Point mutations in a minibinder against a bacterial globin

A tryptophan on one of the target's helices marked the site, surrounded by alanines, leucines and isoleucines, with charged residues farther out. The target was a bacterial globin domain-containing protein, and the binder was a 70-residue minibinder that met it with two helices.

Target sequence: MAINTDLIKAHGAAIKGLGTQVTAYFYDYMFSHFPEVRKMFPETMTTQQERLFNSLVFISTNIDNPAVLVPYLERLGDGHIKYDTRPEHYDAVGVSLMKTLEHFLGNAWTPEVSSTWSEAYNLAAKVMMEAAARSMDPARYKPLSPDGTPTK

Starting binder: PPFRLHDVLREVREMAEAEYRRMRRLARGEDGDDVDEEEDERGARAGAKLYVFIAMLLARLMQQMMGLHQ

Folding the sequences together gives this model.
């Protein structure tokens, strides 16, 4: 847990040096193994690869500086995320992200590092899915359980 | 009304900190000493940064999925 800050800095620095080949690998893996998500992205992926890579670098560089990060992310979110989230979308992203990290980090991708990233991804994805579900029914908010039933 | 990304990131951080403290408590087995709660708080905050980092990347990726090809 205390090592996570060092992981962000070390992995961010390594990924920054590799450029957009990192995000190209991520999308290639995801579209090859989860073709059902391909339709949710534009036909040409060069811009998407660059934008995601730039965000990864910017966020990792400024992770300790909320005065910079919060306005940046609020402009990206510009009001809301309106998206009918499904577990299979987050599964596709999660598997592809872990595979990308494994590919580029090589021997640094130990079981402990893998477990740490997986736990963080699962928690973040859960919170994001619940927030998206709340946004789809703004008049009467009810968070969804994993089986799709309201929790309250 | 749309949700604010800042609020989602705060919730991710808080849940990650709570998870860190729970896992730390289990690793100590309750028969360890609870001597340094200030160090536990620093560890929880440091550990939560990875969770927040991933949540930010997810938000960026979901924006690409939802509204980028209109």
């Amino acid at each position: 847990m205390a090592i996570n800050t060092d992981l962000i800095k070390a992995h961010g620095a390594a990924i920054k040096g590799l450029g957009t080949q990192v995000t190209a690998y991520f999308y290639d893996y995801m579209f090859s193994h989860f073709p059902e998500v391909r339709k949710m992205f534009p036909e040409t992926m060069t811009t998407q690869q660059e934008r995601l890579f730039n965000s990864l670098v910017f966020i990792s560089t400024n992770i300790d500086n909320p005065a910079v990060l919060v306005p940046y992310l609020e402009r990206l979110g510009d009001g809301h995320i309106k998206y009918d989230t499904r577990p299979e979308h987050y599964d596709a992203v999660g598997v592809s992200l872990m595979k990308t990290l494994e590919h580029f980090l090589g021997n640094a991708w130990t079981p402990e590092v893998s477990s740490t990233w997986s736990e963080a991804y699962n928690l973040a994805a859960k919170v994001m899915m619940e927030a998206a579900a709340r946004s789809m029914d703004p008049a009467r908010y009810k968070p969804l359980s994993p089986d799709g039933t309201p929790t309250k | 009304p749309p949700f604010r990304l800042h609020d989602v990131l705060r919730e991710v951080r808080e849940m990650a900190e709570a998870e860190y403290r729970r896992m730390r408590r289990l690793a100590r087995g309750e028969d360890g000493d609870d001597v340094d709660e200030e160090e536990d708080e620093r560890g929880a905050r440091a550990g939560a940064k990875l969770y927040v980092f991933i949540a930010m990347l997810l938000a960026r990726l979901m924006q690409q999925m939802m509204g980028l090809h209109q």

Nothing here was measured: the structures were computed, and each mutation's effect was judged by comparing the predicted interfaces with and without it.

In the starting model, the binder's second helix made most of the contacts, with L50, F53 and I54 gathered around the tryptophan, target W117. The first helix lay against target L73, L123 and V127. Each variant was made from the best design so far and compared with it, and a mutation was carried forward only if it improved the prediction.

1. I54R, in the middle of the binder's second helix, was predicted to be damaging. The isoleucine had nestled among target W117, A120, Y121 and A124. With arginine, the binder could not be placed reliably, so there were no new contacts to read. The likely cause was a long, charged side chain in a hydrophobic patch that offered it no partner. I54 stayed.

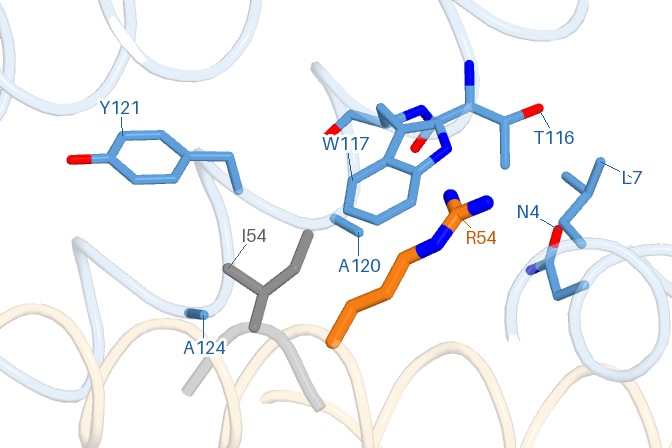
I54R laid onto the earlier design's pose, with the old side chain in gray, the new one in orange, and target residues including W117, A120, Y121 and A124 in blue. Each close-up shows one of several predicted models, with close polar atoms joined by dashes; only those that persist from model to model count as bonds in the text.

2. K49Y, on the second helix, left the modelled interaction about as strong as before. The lysine had formed a salt bridge with target D64, whereas the tyrosine rested against target T5, I63 and D64. Packing by the ring may have made up for the lost charge pair. The mutation was not kept.

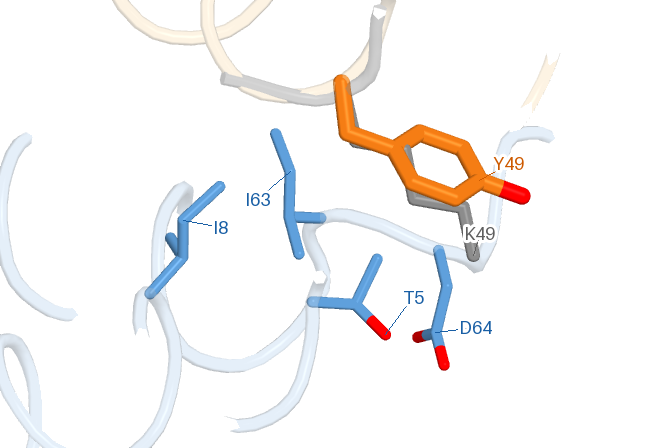
K49Y beside target T5, I8, I63 and D64.

3. For Y51R, also on the second helix, the predicted effect was negative. The tyrosine had lain across target E119, A120 and L123. Although arginine could in principle pair with that glutamate, the variant gave no trustworthy binding pose. A charged group may have been a poor neighbour for the nonpolar A120 and L123, but there were no contacts to confirm it. The starting binder remained the best design so far.

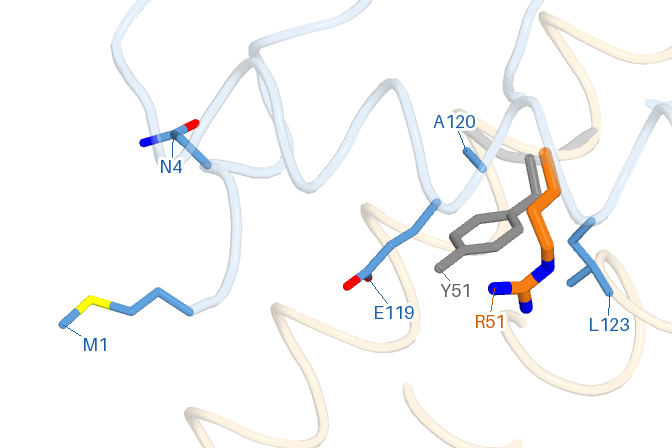
Y51R with target E119, A120 and L123, along with M1 and N4.

4. G47F, earlier in the second helix, was expected to help. The glycine had only grazed M1 and N4 in the target's N-terminal loop. Phenylalanine packed against M1, and a backbone hydrogen bond linked it to N4. The ring probably supplied hydrophobic contact where there had been almost none, and replacing a flexible glycine may also have steadied the helix. This variant became the best design so far.

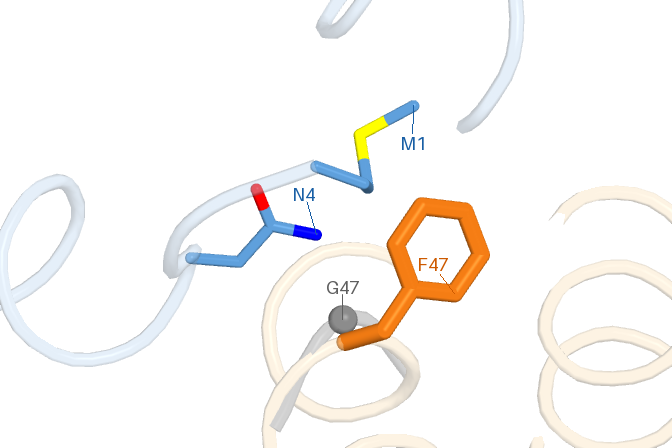
G47F next to target M1 and N4.

5. With L57W on the second helix, the modelled interaction got weaker. Leucine had touched only target L56, while tryptophan also reached target F26, L52 and L97. One turn along, binder L61 exchanged target L52 for F41 and V93. The added contacts did not explain the result, though the large ring may have crowded a recess that it shared with L61. The leucine was retained.

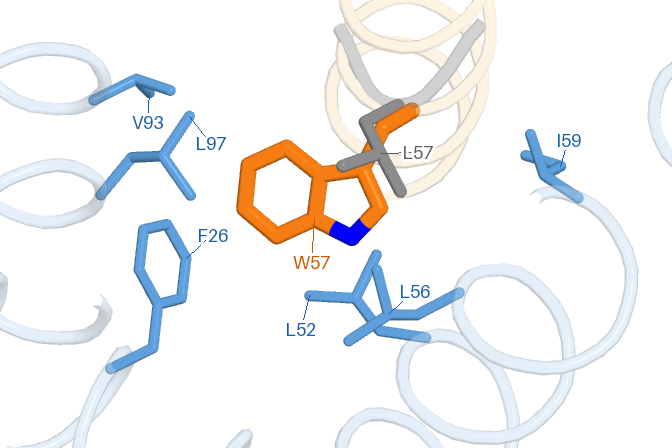
L57W among target F26, L52, L56 and L97.

6. Q64Y, near the end of the second helix, was expected to hurt. Glutamine had hydrogen-bonded to target Y27 and to both the side chain and backbone of Q48. Tyrosine instead pressed against target Q48, R51 and L52 and bonded to the backbone of the last two. Since the new residue found polar partners too, its bulk and rigidity were a plausible source of the penalty. The mutation was dropped.

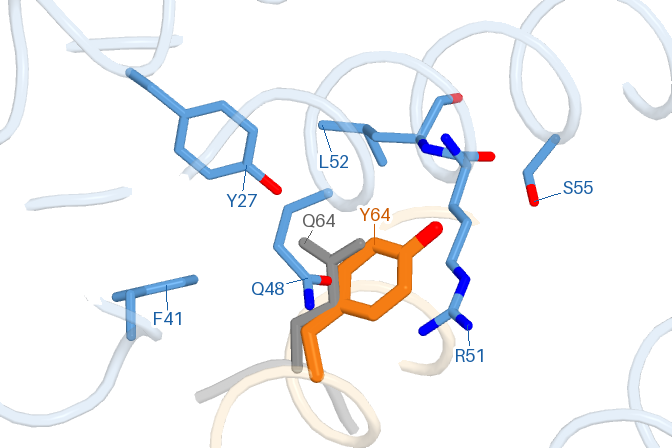
Q64Y with target Y27, Q48, R51 and L52.

7. L50Y was predicted to be tolerated, with no clear gain. At this second-helix position, tyrosine kept the leucine's contacts with target I8, T116, W117 and A120, and touched I3 in place of N4. Nearby, binder F53 lost contact with target W117. There seemed to be room for a ring, but it did much the same job as the leucine, which stayed.

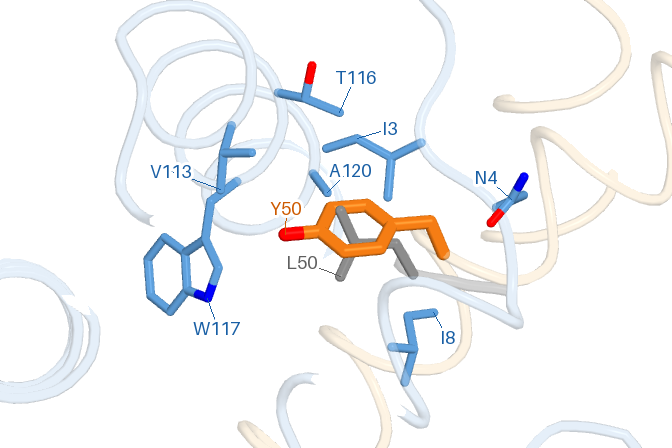
L50Y against target I3, N4, I8, T116, W117 and A120.

8. The predicted effect of R60G, on the second helix, was negative. Despite lying near the like charge of target R51, the arginine had hydrogen-bonded to target S55 and packed against S55 and L76. Glycine scarcely reached L76, and binder Q64 also lost its hydrogen bonds to target Q48. Those losses, perhaps together with a more flexible helix, appeared to outweigh any relief from charge repulsion. R60 was kept.

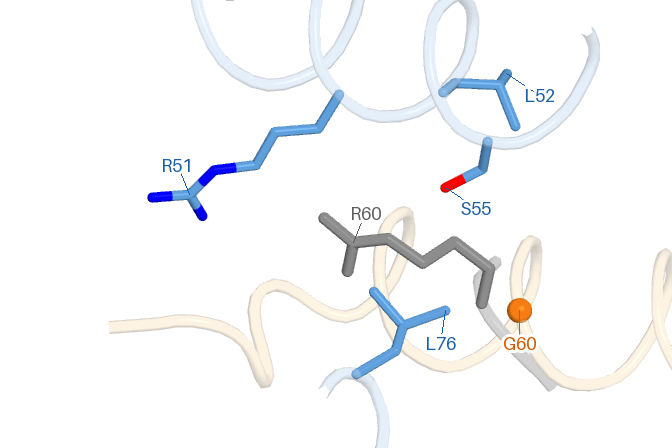
R60G near target R51, L52, S55 and L76.

9. M15R, on the first helix, was predicted to be advantageous. Methionine had rested on target L123. Arginine preserved that contact, extended over target V127 and formed a salt bridge with E130, although it also came close to the positive K126. It probably suited this boundary between nonpolar and charged surface, since its aliphatic stem could pack while its tip reached the glutamate. R15 joined F47 in the best design so far.

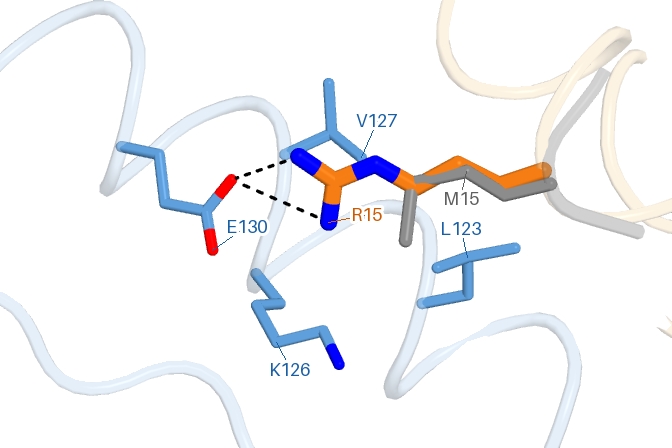
M15R alongside target L123, K126, V127 and E130.

10. I54M made no appreciable difference to the modelled interaction. Methionine touched target W117, A120 and Y121, just as isoleucine did in the best design so far. Far from the mutation, binder F3 and L5 gained backbone hydrogen bonds to target I81 and G79, with no net benefit. Set beside I54R, the result suggested that nonpolar character mattered more here than exact shape. The isoleucine remained.

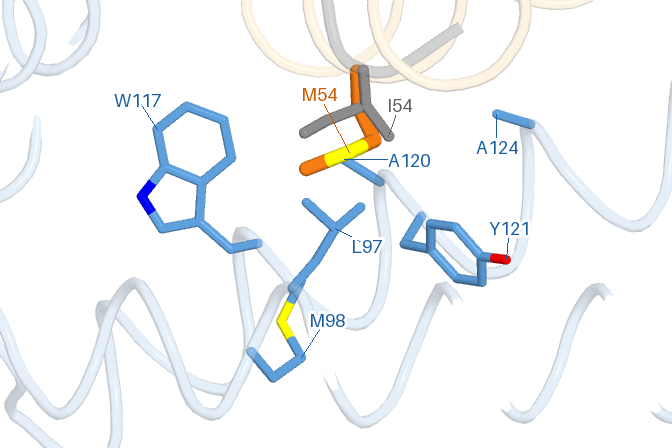
I54M facing target W117, A120, Y121 and A124.

11. L5H, at the start of the first helix, weakened the modelled interaction. Leucine had been in contact with target L76. Histidine kept that contact, added target I81 and Y83, and hydrogen-bonded to Y83 and the backbone of L76. These gains did not account for the outcome. One possibility was that the new bonds failed to repay the cost of taking a polar ring out of water. The mutation was set aside.

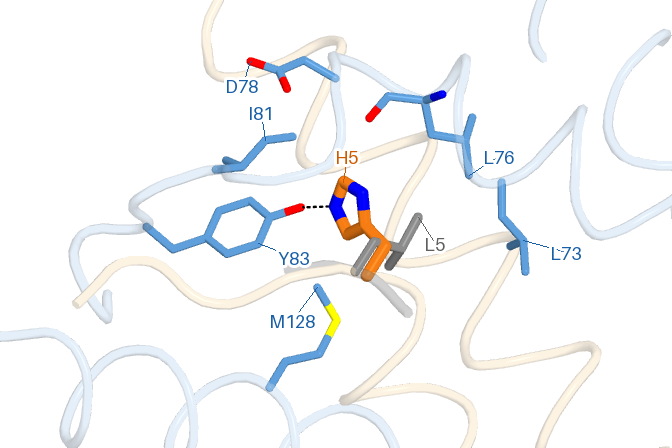
L5H with target L73, L76, I81 and Y83.

12. For F3Y, in the binder's N-terminal loop, the predicted effect was neutral. Both rings sat against target A131 and A132, and tyrosine touched I81 as well. Its hydroxyl found no hydrogen-bond partner on the target, which fitted the idea that the shared aromatic ring supplied the useful contact. The best design so far did not change.

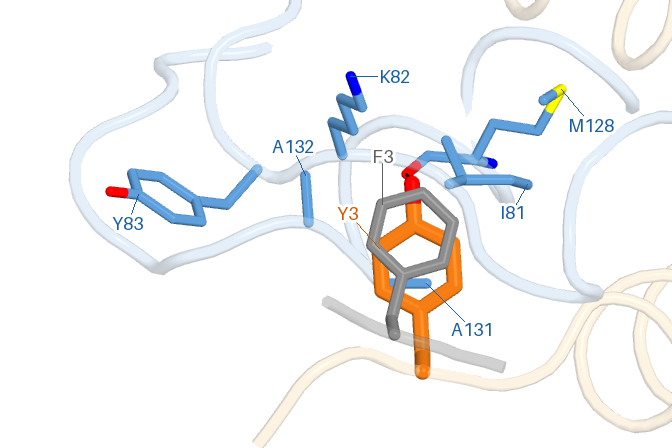
F3Y near target I81, Y83, A131 and A132.

13. Y51Q was expected to hurt badly. Glutamine still touched target A120 and L123 but gave up the tyrosine's contact with E119. Elsewhere, binder R15 lost target L123 and binder L58 lost target A124, and gains such as a salt bridge from binder R4 to target E74 did not compensate. As with arginine at this position, a polar end group may have been unwelcome against nonpolar surface, though the contacts did not fully explain so large a drop. The variant was discarded.

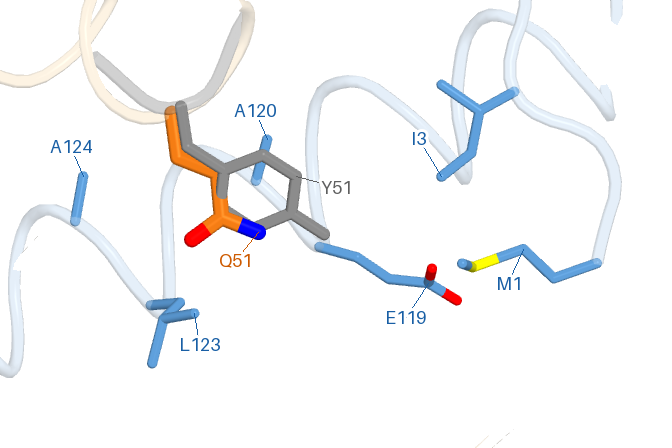
Y51Q beside target E119, A120, L123 and A124.

14. L9I, on the first helix, was predicted to be tolerated. Leucine had leaned on target L73, whereas its isomer made no consistent contact with the target. Because the prediction hardly moved, that contact was probably minor, or was offset by backbone hydrogen bonds that appeared at binder F3 and L5. The mutation was not carried forward.

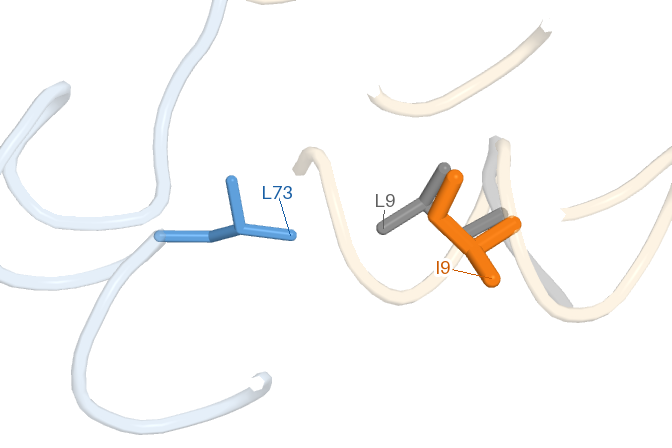
L9I opposite target L73.

15. With Y51A, the modelled interaction got stronger. Where tyrosine had covered target E119, A120 and L123, alanine only brushed A120 and A124. Other binder residues gained contacts, however: A16 and E19 met target L123 as R15 left it, and F47 reached target T116. A small side chain may have let both helices settle more closely on the target. On that reading, tyrosine had offered useful packing at a cost in space, while arginine and glutamine took up room and brought in polar groups as well. A51 was adopted.

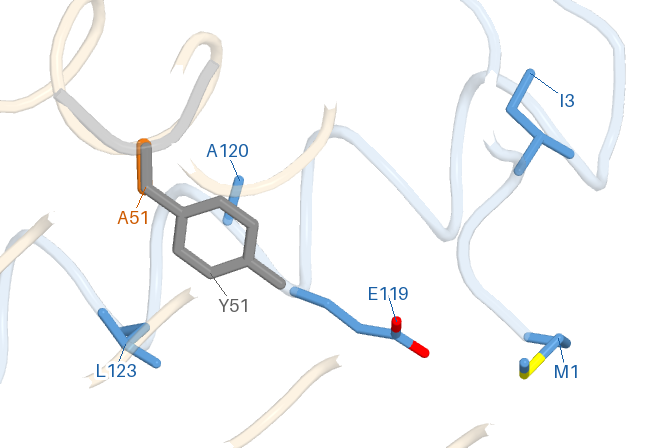
Y51A with target E119, A120 and L123, along with M1 and I3.

16. Q64A was expected neither to help nor to hurt. Glutamine had hydrogen-bonded to target Y27 and Q48 and packed against F41, while alanine made only glancing contact with Q48. The hydrogen bonds therefore seemed to add little net stability, perhaps because water could satisfy the same groups. This also pointed to bulk as the likelier problem in Q64Y. The glutamine was left in place.

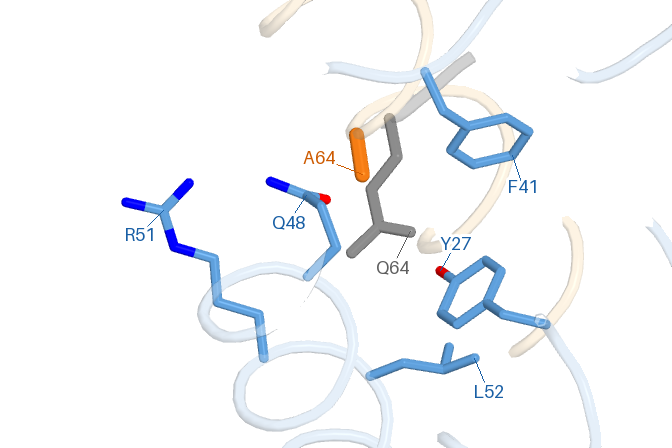
Q64A among target Y27, F41, Q48, R51 and L52.

The best design overall was variant 15, which carried M15R, G47F and Y51A. Its modelled interaction was far stronger than that of the starting binder, and its interface was predicted with confidence.

Final binder: PPFRLHDVLREVRERAEAEYRRMRRLARGEDGDDVDEEEDERGARAFAKLAVFIAMLLARLMQQMMGLHQ

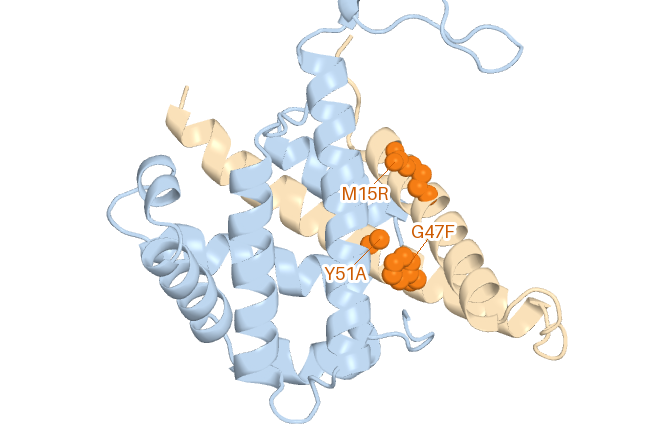
The final complex, with the target in pale blue, the binder in pale orange and the side chains that differ from the start as orange spheres.

Against this target, the predictions favored a long nonpolar face on the binder's second helix. Binder L50, F53 and I54 surrounded target W117, binder M56, L57 and L58 continued the face, and binder L61 and M65 reached target F41 and its neighbours. Of these, only positions 50, 54 and 57 were varied, so the roles of the others rested on modelled contacts alone. Position 50 accepted leucine or tyrosine, position 54 accepted isoleucine or methionine, and position 57 did better with leucine than with tryptophan.

Around that face, the predictions favored an aromatic ring at binder position 47, beside the target's N-terminus, and a small alanine one turn later at 51. They also favored arginine at 15, within reach of target E130, and arginine over glycine at 60, next to target S55. Binder positions 3, 9 and 49 tolerated the substitutions tried, and 64 tolerated alanine. The changes to avoid were a positive charge at 54, a long polar side chain at 51, histidine at 5, glycine at 60, and large rings at 57 or 64. A side chain's fit to the local space and polarity was a better guide to the predicted outcome than how many contacts it made.